The target is a bacterial bifunctional deaminase-reductase C-terminal domain-containing protein from Actinomycetota.

Target sequence: MTTHFYTASSLDGFIATPEHSLEWLLSQDFDLEGPMAYPAFITRIGALVMGASTYEWLLREQQAWEYTQPAWVFTHRDLPVVDGADLRFAQGSVTEVFGDIAEAAGDKDIWVVGGGDLAGQFADAGLLDEIWVQFAPVTLGDGHPLLPRDLRLELLEVARNRGFVCAHHRVIKDE

Starting binder sequence: GVRALFDDTMEELRRNANDEEKPREALRKFIREGKEEVARSGSEEEKRLLTLYIQFIEFIMITVYAPALQ

The two are predicted to dock like this:
Amino acid sequence: MTTHFYTASSLDGFIATPEHSLEWLLSQDFDLEGPMAYPAFITRIGALVMGASTYEWLLREQQAWEYTQPAWVFTHRDLPVVDGADLRFAQGSVTEVFGDIAEAAGDKDIWVVGGGDLAGQFADAGLLDEIWVQFAPVTLGDGHPLLPRDLRLELLEVARNRGFVCAHHRVIKDE
Amino acid sequence: GVRALFDDTMEELRRNANDEEKPREALRKFIREGKEEVARSGSEEEKRLLTLYIQFIEFIMITVYAPALQ
Repeated sequence: MTTHFYTASSLDGFIATPEHSLEWLLSQDFDLEGPMAYPAFITRIGALVMGASTYEWLLREQQAWEYTQPAWVFTHRDLPVVDGADLRFAQGSVTEVFGDIAEAAGDKDIWVVGGGDLAGQFADAGLLDEIWVQFAPVTLGDGHPLLPRDLRLELLEVARNRGFVCAHHRVIKDE
Repeated sequence: GVRALFDDTMEELRRNANDEEKPREALRKFIREGKEEVARSGSEEEKRLLTLYIQFIEFIMITVYAPALQ
């Protein structure tokens, strides 16, 4: 069982612009059948973890919930449950609920959907194992940082998917 | 099939990437039309693909939009 942060980024390490533009990412060509692509990644995942703002975005769009995995939402507020979703709400430290998340994942892995601060909290606790970044062929110069932590990484695999550099790293933990 | 609908939706997203609402409208349209196509075909493979494509488009949008909600 492995805990992953899987996301996309500009080459210079930003995931959103201050203007909230989708253009830098949506304009890119990507092969879903290519290496490290989402369909292959999601097959290994048995539980989802997300922050409140990620869940609130999903609620606001009033879209069908297409995830079969149980999903934990870290929030201090009472948020509505989406029909058909296996949602678990949690407060406080990621370490207090990690055992429940890992049990729910079973033989499969955990995906920290985001954001980067939540992934950072998993890393602070020694609970983030692997990072997957699809680096788009663009620099943004400013914006929301990909992962605002000082981590040491070991490269496991790198591949090209159209214009993307797709990188898979292990998080090196202090011993 | 669902793949053709997905390809068309991705092109619409790219064309309208700077618009505030059109990407969301494109996703809603894709979900509606994709479910109609799966219902028409009765195909389990098409159903599985539809789920993956919806998740992927949501993943792109969450990556960009969720950090901006602070």

Each reported effect rests on an assessment of the modelled interface, so structures and outcomes alike are computed rather than measured.

## Trial 1: Q55Y

In the binder's third helix, Q55 lies against target Y38 and Y67 and hydrogen bonds to Y38 and the backbone of E66. Swapping it for tyrosine is expected to reduce affinity sharply. The variant has no reliable modelled pose, so its contacts cannot be read. A rigid ring probably cannot replace a slender amide that serves two polar partners. The starting design remains the parent sequence.

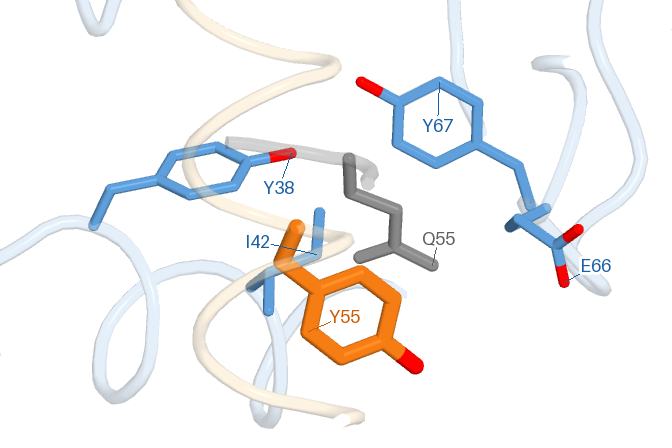
Q55Y with target Y38, I42, E66 and Y67, showing the old side chain in gray, the new one in orange and target residues in blue. Dashes in these pictures mark polar contacts in a single prediction; the text follows the consensus of the predictions, so the two can differ.

## Trial 2: T63I

Binder T63, in helix 3, only grazes target T7, A8 and I15. The T63I variant is a better predicted binder and becomes the parent sequence. I63 nestles against target A8, I15 and L25. Isoleucine keeps threonine's branched shape but is longer and has no hydroxyl, so it likely fills this nonpolar pocket more completely.

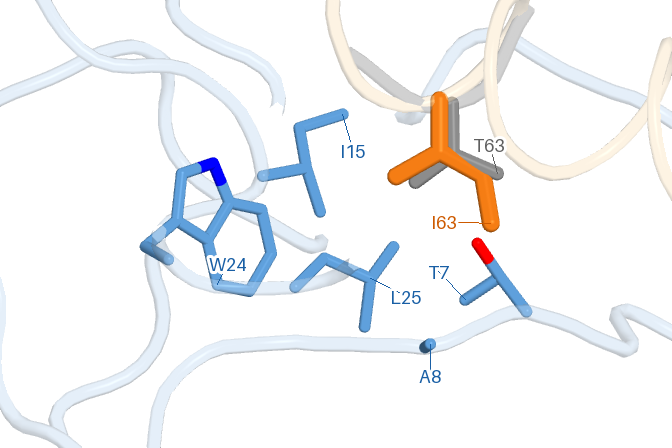
T63I with target T7, A8, I15, W24 and L25.

## Trial 3: T51A, F56Y and F59W

All three swaps fall in helix 3. Binder T51 hydrogen bonds to target E66, F56 contacts target F30, L32 and Y38, and F59 rests on target Y6, T7 and W111. Predicted affinity is essentially unchanged, and the parent sequence stays.

W59 adds contact with target A8 and a hydrogen bond to the Y6 backbone. However, A51 cannot hydrogen bond to target E66, and Y56 loses touch with target F30. Gains and losses may cancel.

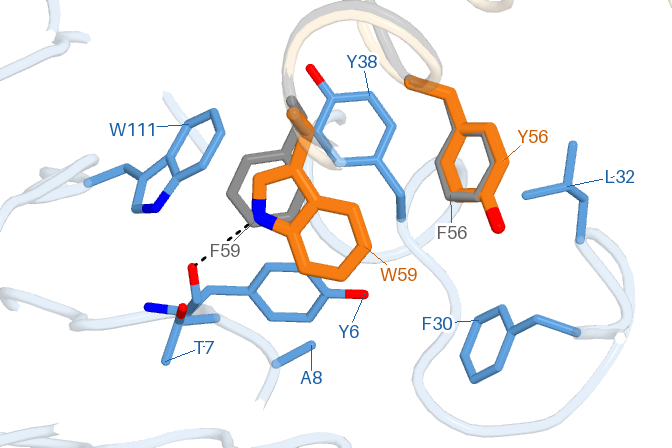
F59W and F56Y with target Y6, T7, A8, F30, L32, Y38 and W111.

## Trial 4: P23T, T51A and F59W

Here T51A and F59W, at the binder positions facing target E66 and target Y6, T7 and W111, are combined with P23T in helix 2, where proline touches target L22. The set is computed to be favorable, and all three swaps enter the parent sequence.

T23 still touches target L22, while A51 only brushes E66. W59 again reaches target A8 and bonds to the Y6 backbone, using a ring NH that phenylalanine lacks. That is a plausible source of the gain, though no swap is isolated. The difference from trial 3 could come from keeping F56, adding T23, or both.

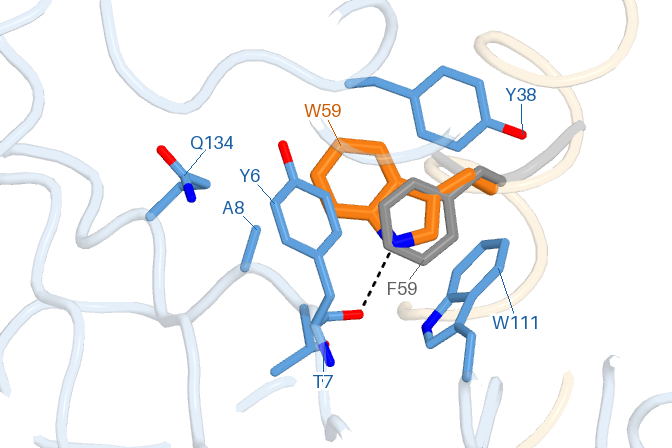
F59W with target Y6, T7, A8, Y38, W111 and Q134.

## Trial 5: I60L, I62G and I63T

Three isoleucines in binder helix 3 change together. I60 contacts target L25 and L26, I62 contacts target T54, W57 and L58, and I63 contacts target T7, A8 and I15. The result is a poorer predicted binder and is set aside.

L60 keeps both partners, but G62 and T63 make only glancing contact. Threonine at 63 already lagged behind isoleucine in trial 2. Glycine may add to the cost, since it removes a nonpolar side chain and tends to destabilize helices.

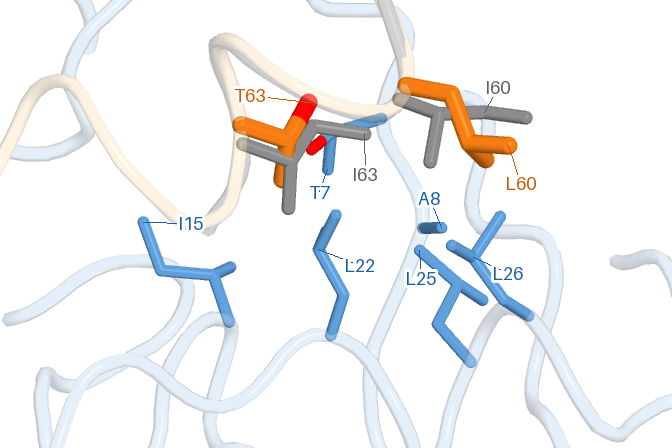
I60L and I63T with target T7, A8, I15, L22, L25 and L26.

## Trial 6: I63V

This swap trims one carbon from binder I63, which sits against target T7, A8 and I15. It is expected to reduce affinity, so the parent sequence keeps isoleucine. Of those partners, V63 retains only I15. Because valine is also branched and nonpolar, the comparison suggests that reach matters in this pocket as well as hydrophobicity.

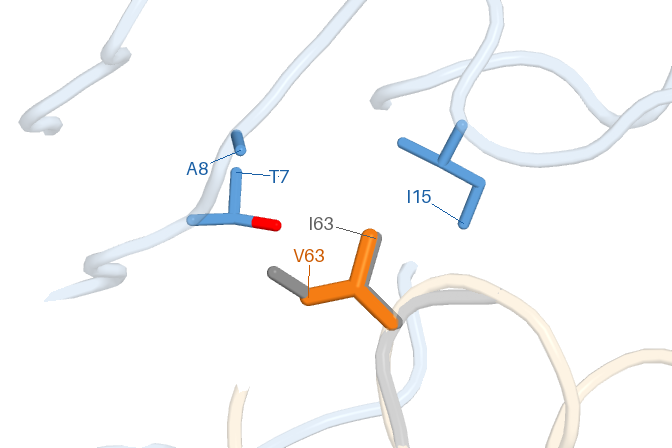
I63V with target T7, A8 and I15.

## Trial 7: I63V and Q70D

Valine again replaces the binder isoleucine facing target T7, A8 and I15, now alongside Q70D at the C terminus, where glutamine skims target S53 and G115. The pair is computed to be strongly unfavorable and is dropped.

The binder adopts a different pose, with V63 against target Y6, T7, Y38 and W111, and D70 hydrogen bonding to target S53 and T54. Binder K35 loses its salt bridge to target E66, and binder I62 leaves target T54. The new hydrogen bonds apparently do not make up for displacing the rest of the interface.

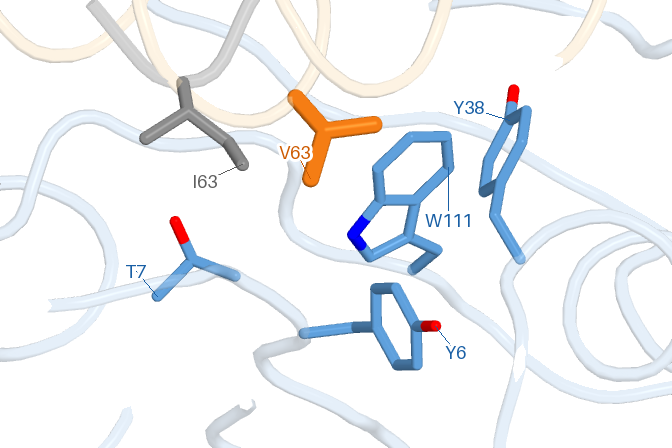
I63V with target Y6, T7, Y38 and W111, with the old binder overlaid on the new pose.

## Trial 8: L52F

Binder L52, in helix 3, lies on target Y38 and P39. Phenylalanine here gives a poorer predicted binder, leaving the parent sequence as it is. F52 touches target I42 instead of either original partner. The flat, bulkier ring probably cannot settle where leucine does, so extra size buys no better fit.

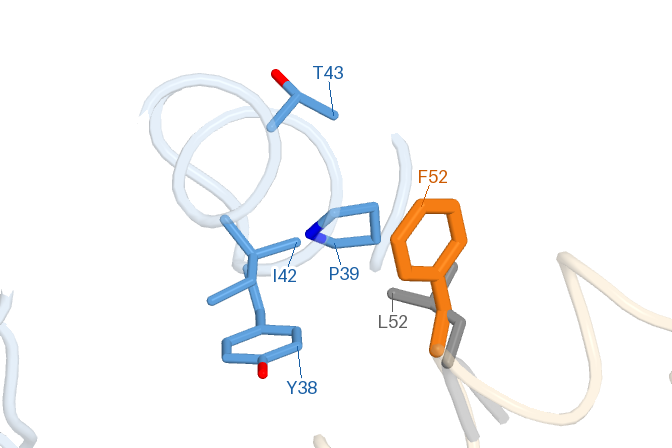
L52F with target Y38, P39, I42 and T43.

## Trial 9: E58Q and P67Q

Binder E58 contacts target L58 and hydrogen bonds to target Q62 and Y67. Binder P67, at the end of helix 3, rests on target I15, A16 and H144. Changing both to glutamine is expected to enhance affinity, and both swaps join the parent sequence.

Q58 keeps its contact with target L58 but loses the hydrogen bonds. Q67 lies along target G114 and G115, hydrogen bonds to T54 and the V113 backbone, and uses its own backbone to bond to H144. An amide suits the accessible backbone of a glycine-rich loop, where proline has no hydrogen to donate. This network may explain the gain, although removing the charge at 58 could also contribute.

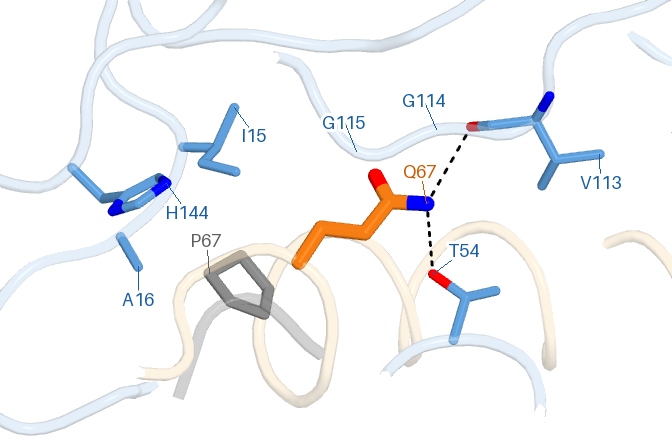
P67Q with target I15, A16, T54, V113, G114, G115 and H144.

## Trial 10: E20D and A66I

Two binder residues that meet target W57 change: E20 in helix 2 hydrogen bonds to it, and A66 in helix 3 sits against it. The double swap is computed to be unfavorable and is not kept.

D20 makes no stable contact, probably because it is too short. I66 touches target S53, T54 and W57, but binder A17 loses its backbone hydrogen bond to target L22. Either the shortened acid or crowding at 66 could be responsible.

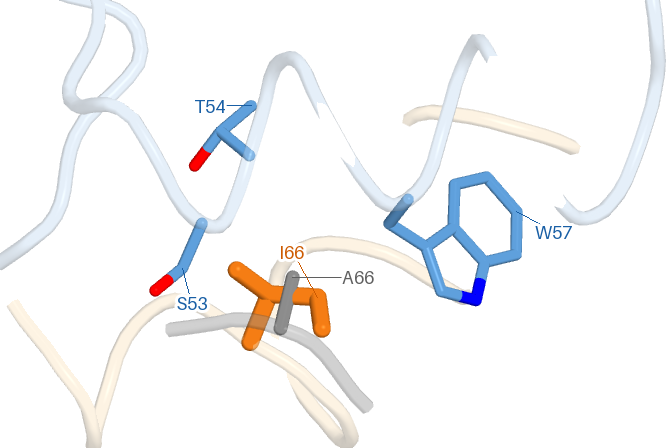
A66I with target S53, T54 and W57.

## Trial 11: I62W and I63W

Tryptophan replaces both binder I62, which faces target T54, W57 and L58, and binder I63, which faces target T7, A8 and I15. This variant is a much poorer predicted binder, and the isoleucines stay.

W62 extends to target Y67 and V113, and W63 to target W24 and L25. Meanwhile binder A17 loses its backbone bond to target L22, and binder T23 pulls away from the same residue. Two large adjacent rings may wedge the partners apart elsewhere, even as they touch more of the target themselves.

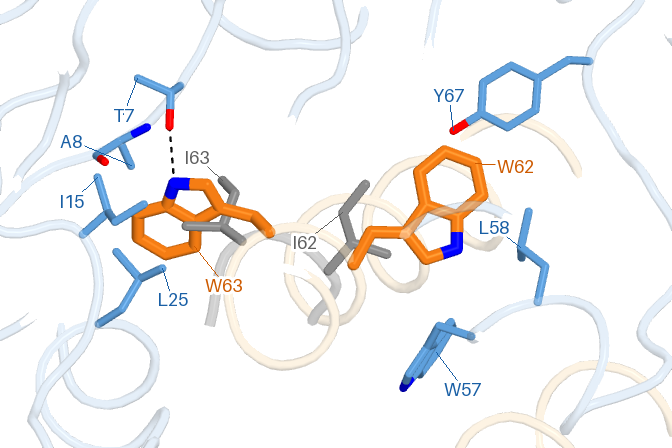
I63W and I62W with target T7, A8, I15, L25, W57, L58 and Y67.

## Trial 12: K35Y and Q67N

Binder K35, in helix 2, forms a salt bridge with target E66, while binder Q67 bonds to target T54, V113 and H144. Swapping them for tyrosine and asparagine has little effect on predicted affinity, so the parent sequence carries on.

Y35 hydrogen bonds to target E66 and touches A64. N67 keeps the bonds to target T54 and V113, though the one to H144 is gone. Each replacement seems to preserve enough of the original polar role.

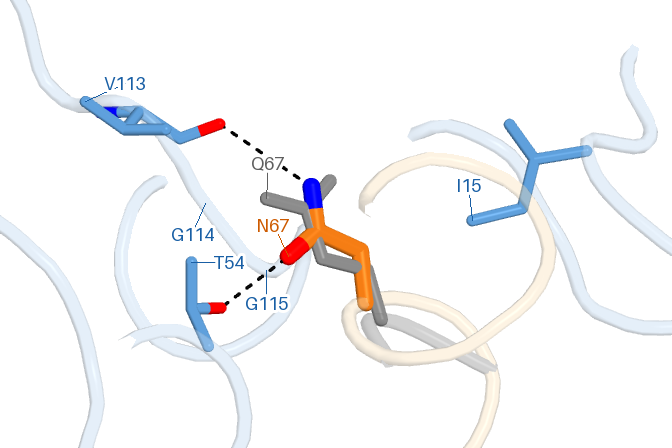
Q67N with target I15, T54, V113, G114 and G115.

## Trial 13: L27P, I31M and I63V

In binder helix 2, L27 lightly touches target Q63 and I31 contacts target A64. Their swaps accompany I63V at the pocket formed by target T7, A8 and I15. Together they are expected to reduce affinity greatly, and none is retained.

P27 has no lasting contact, M31 only skims target Q62, Q63 and A64, and V63 touches target A8 and L25. Binder R14 and A17 lose hydrogen bonds to the target backbone. Valine was already computed to be unfavorable alone, and proline may compound the loss by distorting helix 2.

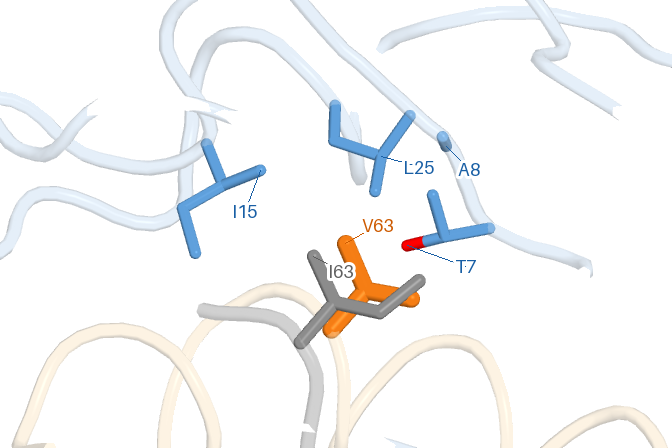
I63V with target T7, A8, I15 and L25.

## Trial 14: F56H, I60Y and Y65G

These swaps span binder helix 3. F56 contacts target F30, L32 and Y38, I60 contacts target L25 and L26, and Y65 contacts target H20, L22 and W57. The combination is computed to be highly unfavorable, and the parent sequence stands.

H56 retains only target L32, Y60 keeps both leucines, and G65 has just faint contact with target H20 and L22. Thinner aromatic packing at 56 and 65 is a likely cause, but the individual costs cannot be separated.

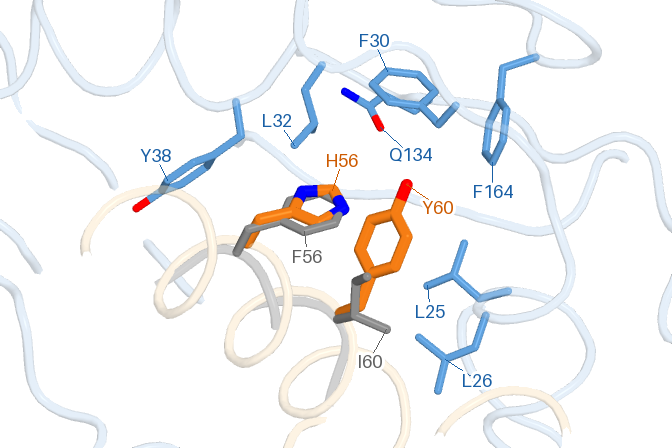
I60Y and F56H with target L25, L26, F30, L32, Y38, Q134 and F164.

## Trial 15: I62M

Methionine replaces binder I62, which lies against target T54, W57 and L58. The variant is about as good a predicted binder as the parent sequence, which keeps isoleucine. M62 contacts the same three residues. This site appears to accept a medium-sized nonpolar side chain whether it is branched or not.

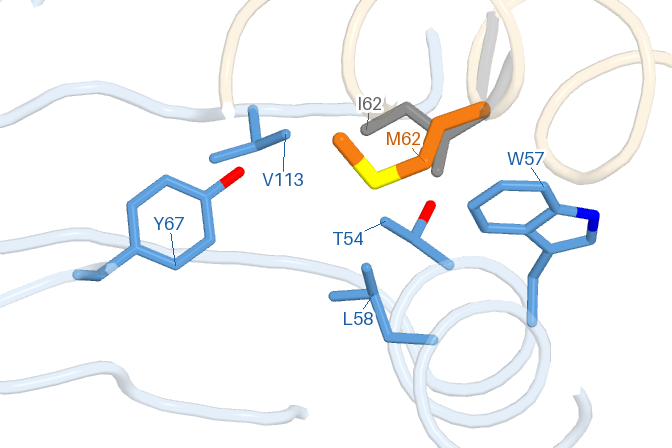
I62M with target T54, W57, L58, Y67 and V113.

## Trial 16: F56K

Binder F56 fills the patch formed by target F30, L32 and Y38. Lysine in its place is expected to reduce affinity steeply and is not adopted. K56 touches only target L32, and farther along the helix, binder Q67 loses its bonds to target T54 and H144. A flexible, charged side chain likely fits poorly against this hydrophobic surface. Tyrosine and histidine at 56 also lost contact with target F30, suggesting that phenylalanine fits it best.

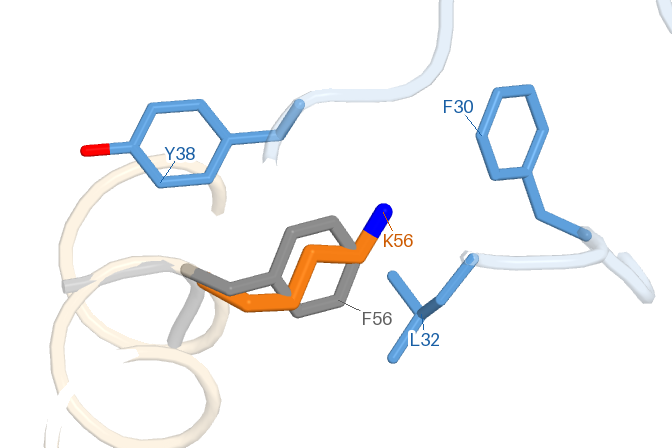
F56K with target F30, L32 and Y38.

## What the target wants from a binder

The best design overall comes from trial 9. It carries P23T, T51A, E58Q, F59W, T63I and P67Q, has a confidently modelled interface, and is a far better predicted binder than the starting design.

Final binder sequence: GVRALFDDTMEELRRNANDEEKTREALRKFIREGKEEVARSGSEEEKRLLALYIQFIQWIMIIVYAQALQ

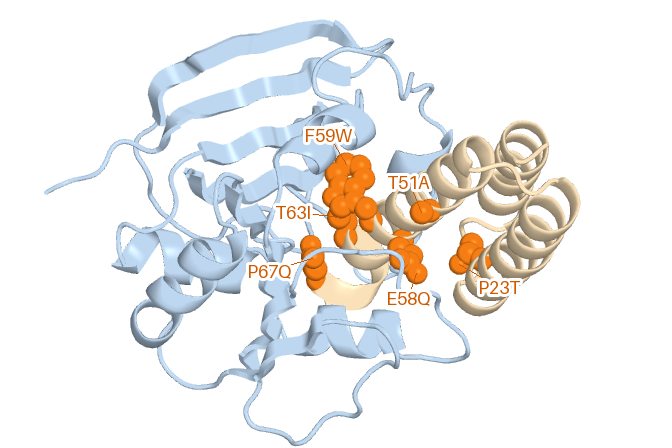
The final complex, with the target in pale blue, the binder in pale orange and side chains that differ from the start as orange spheres.

The predictions favor an interface carried by binder helix 3, with nonpolar side chains sized to each site. The clearest preferences are isoleucine at 63 for the pocket around target A8 and I15, phenylalanine at 56 against target F30, L32 and Y38, and leucine over phenylalanine at 52. Either isoleucine or methionine serves at 62, beside target W57 and L58.

At polar sites, the models favor keeping binder Q55 for target Y38 and E66. They also support an amide at 67 for target T54 and V113, and tryptophan at 59 for the target Y6 backbone, though both were tested only alongside other swaps.

The predictions argue against tyrosine at 55, lysine at 56, and valine or threonine at 63. Combinations that put glycine or proline inside a binder helix, or tryptophans at both 62 and 63, are also computed to be unfavorable. New contacts appear to help only when the rest of the binder stays seated.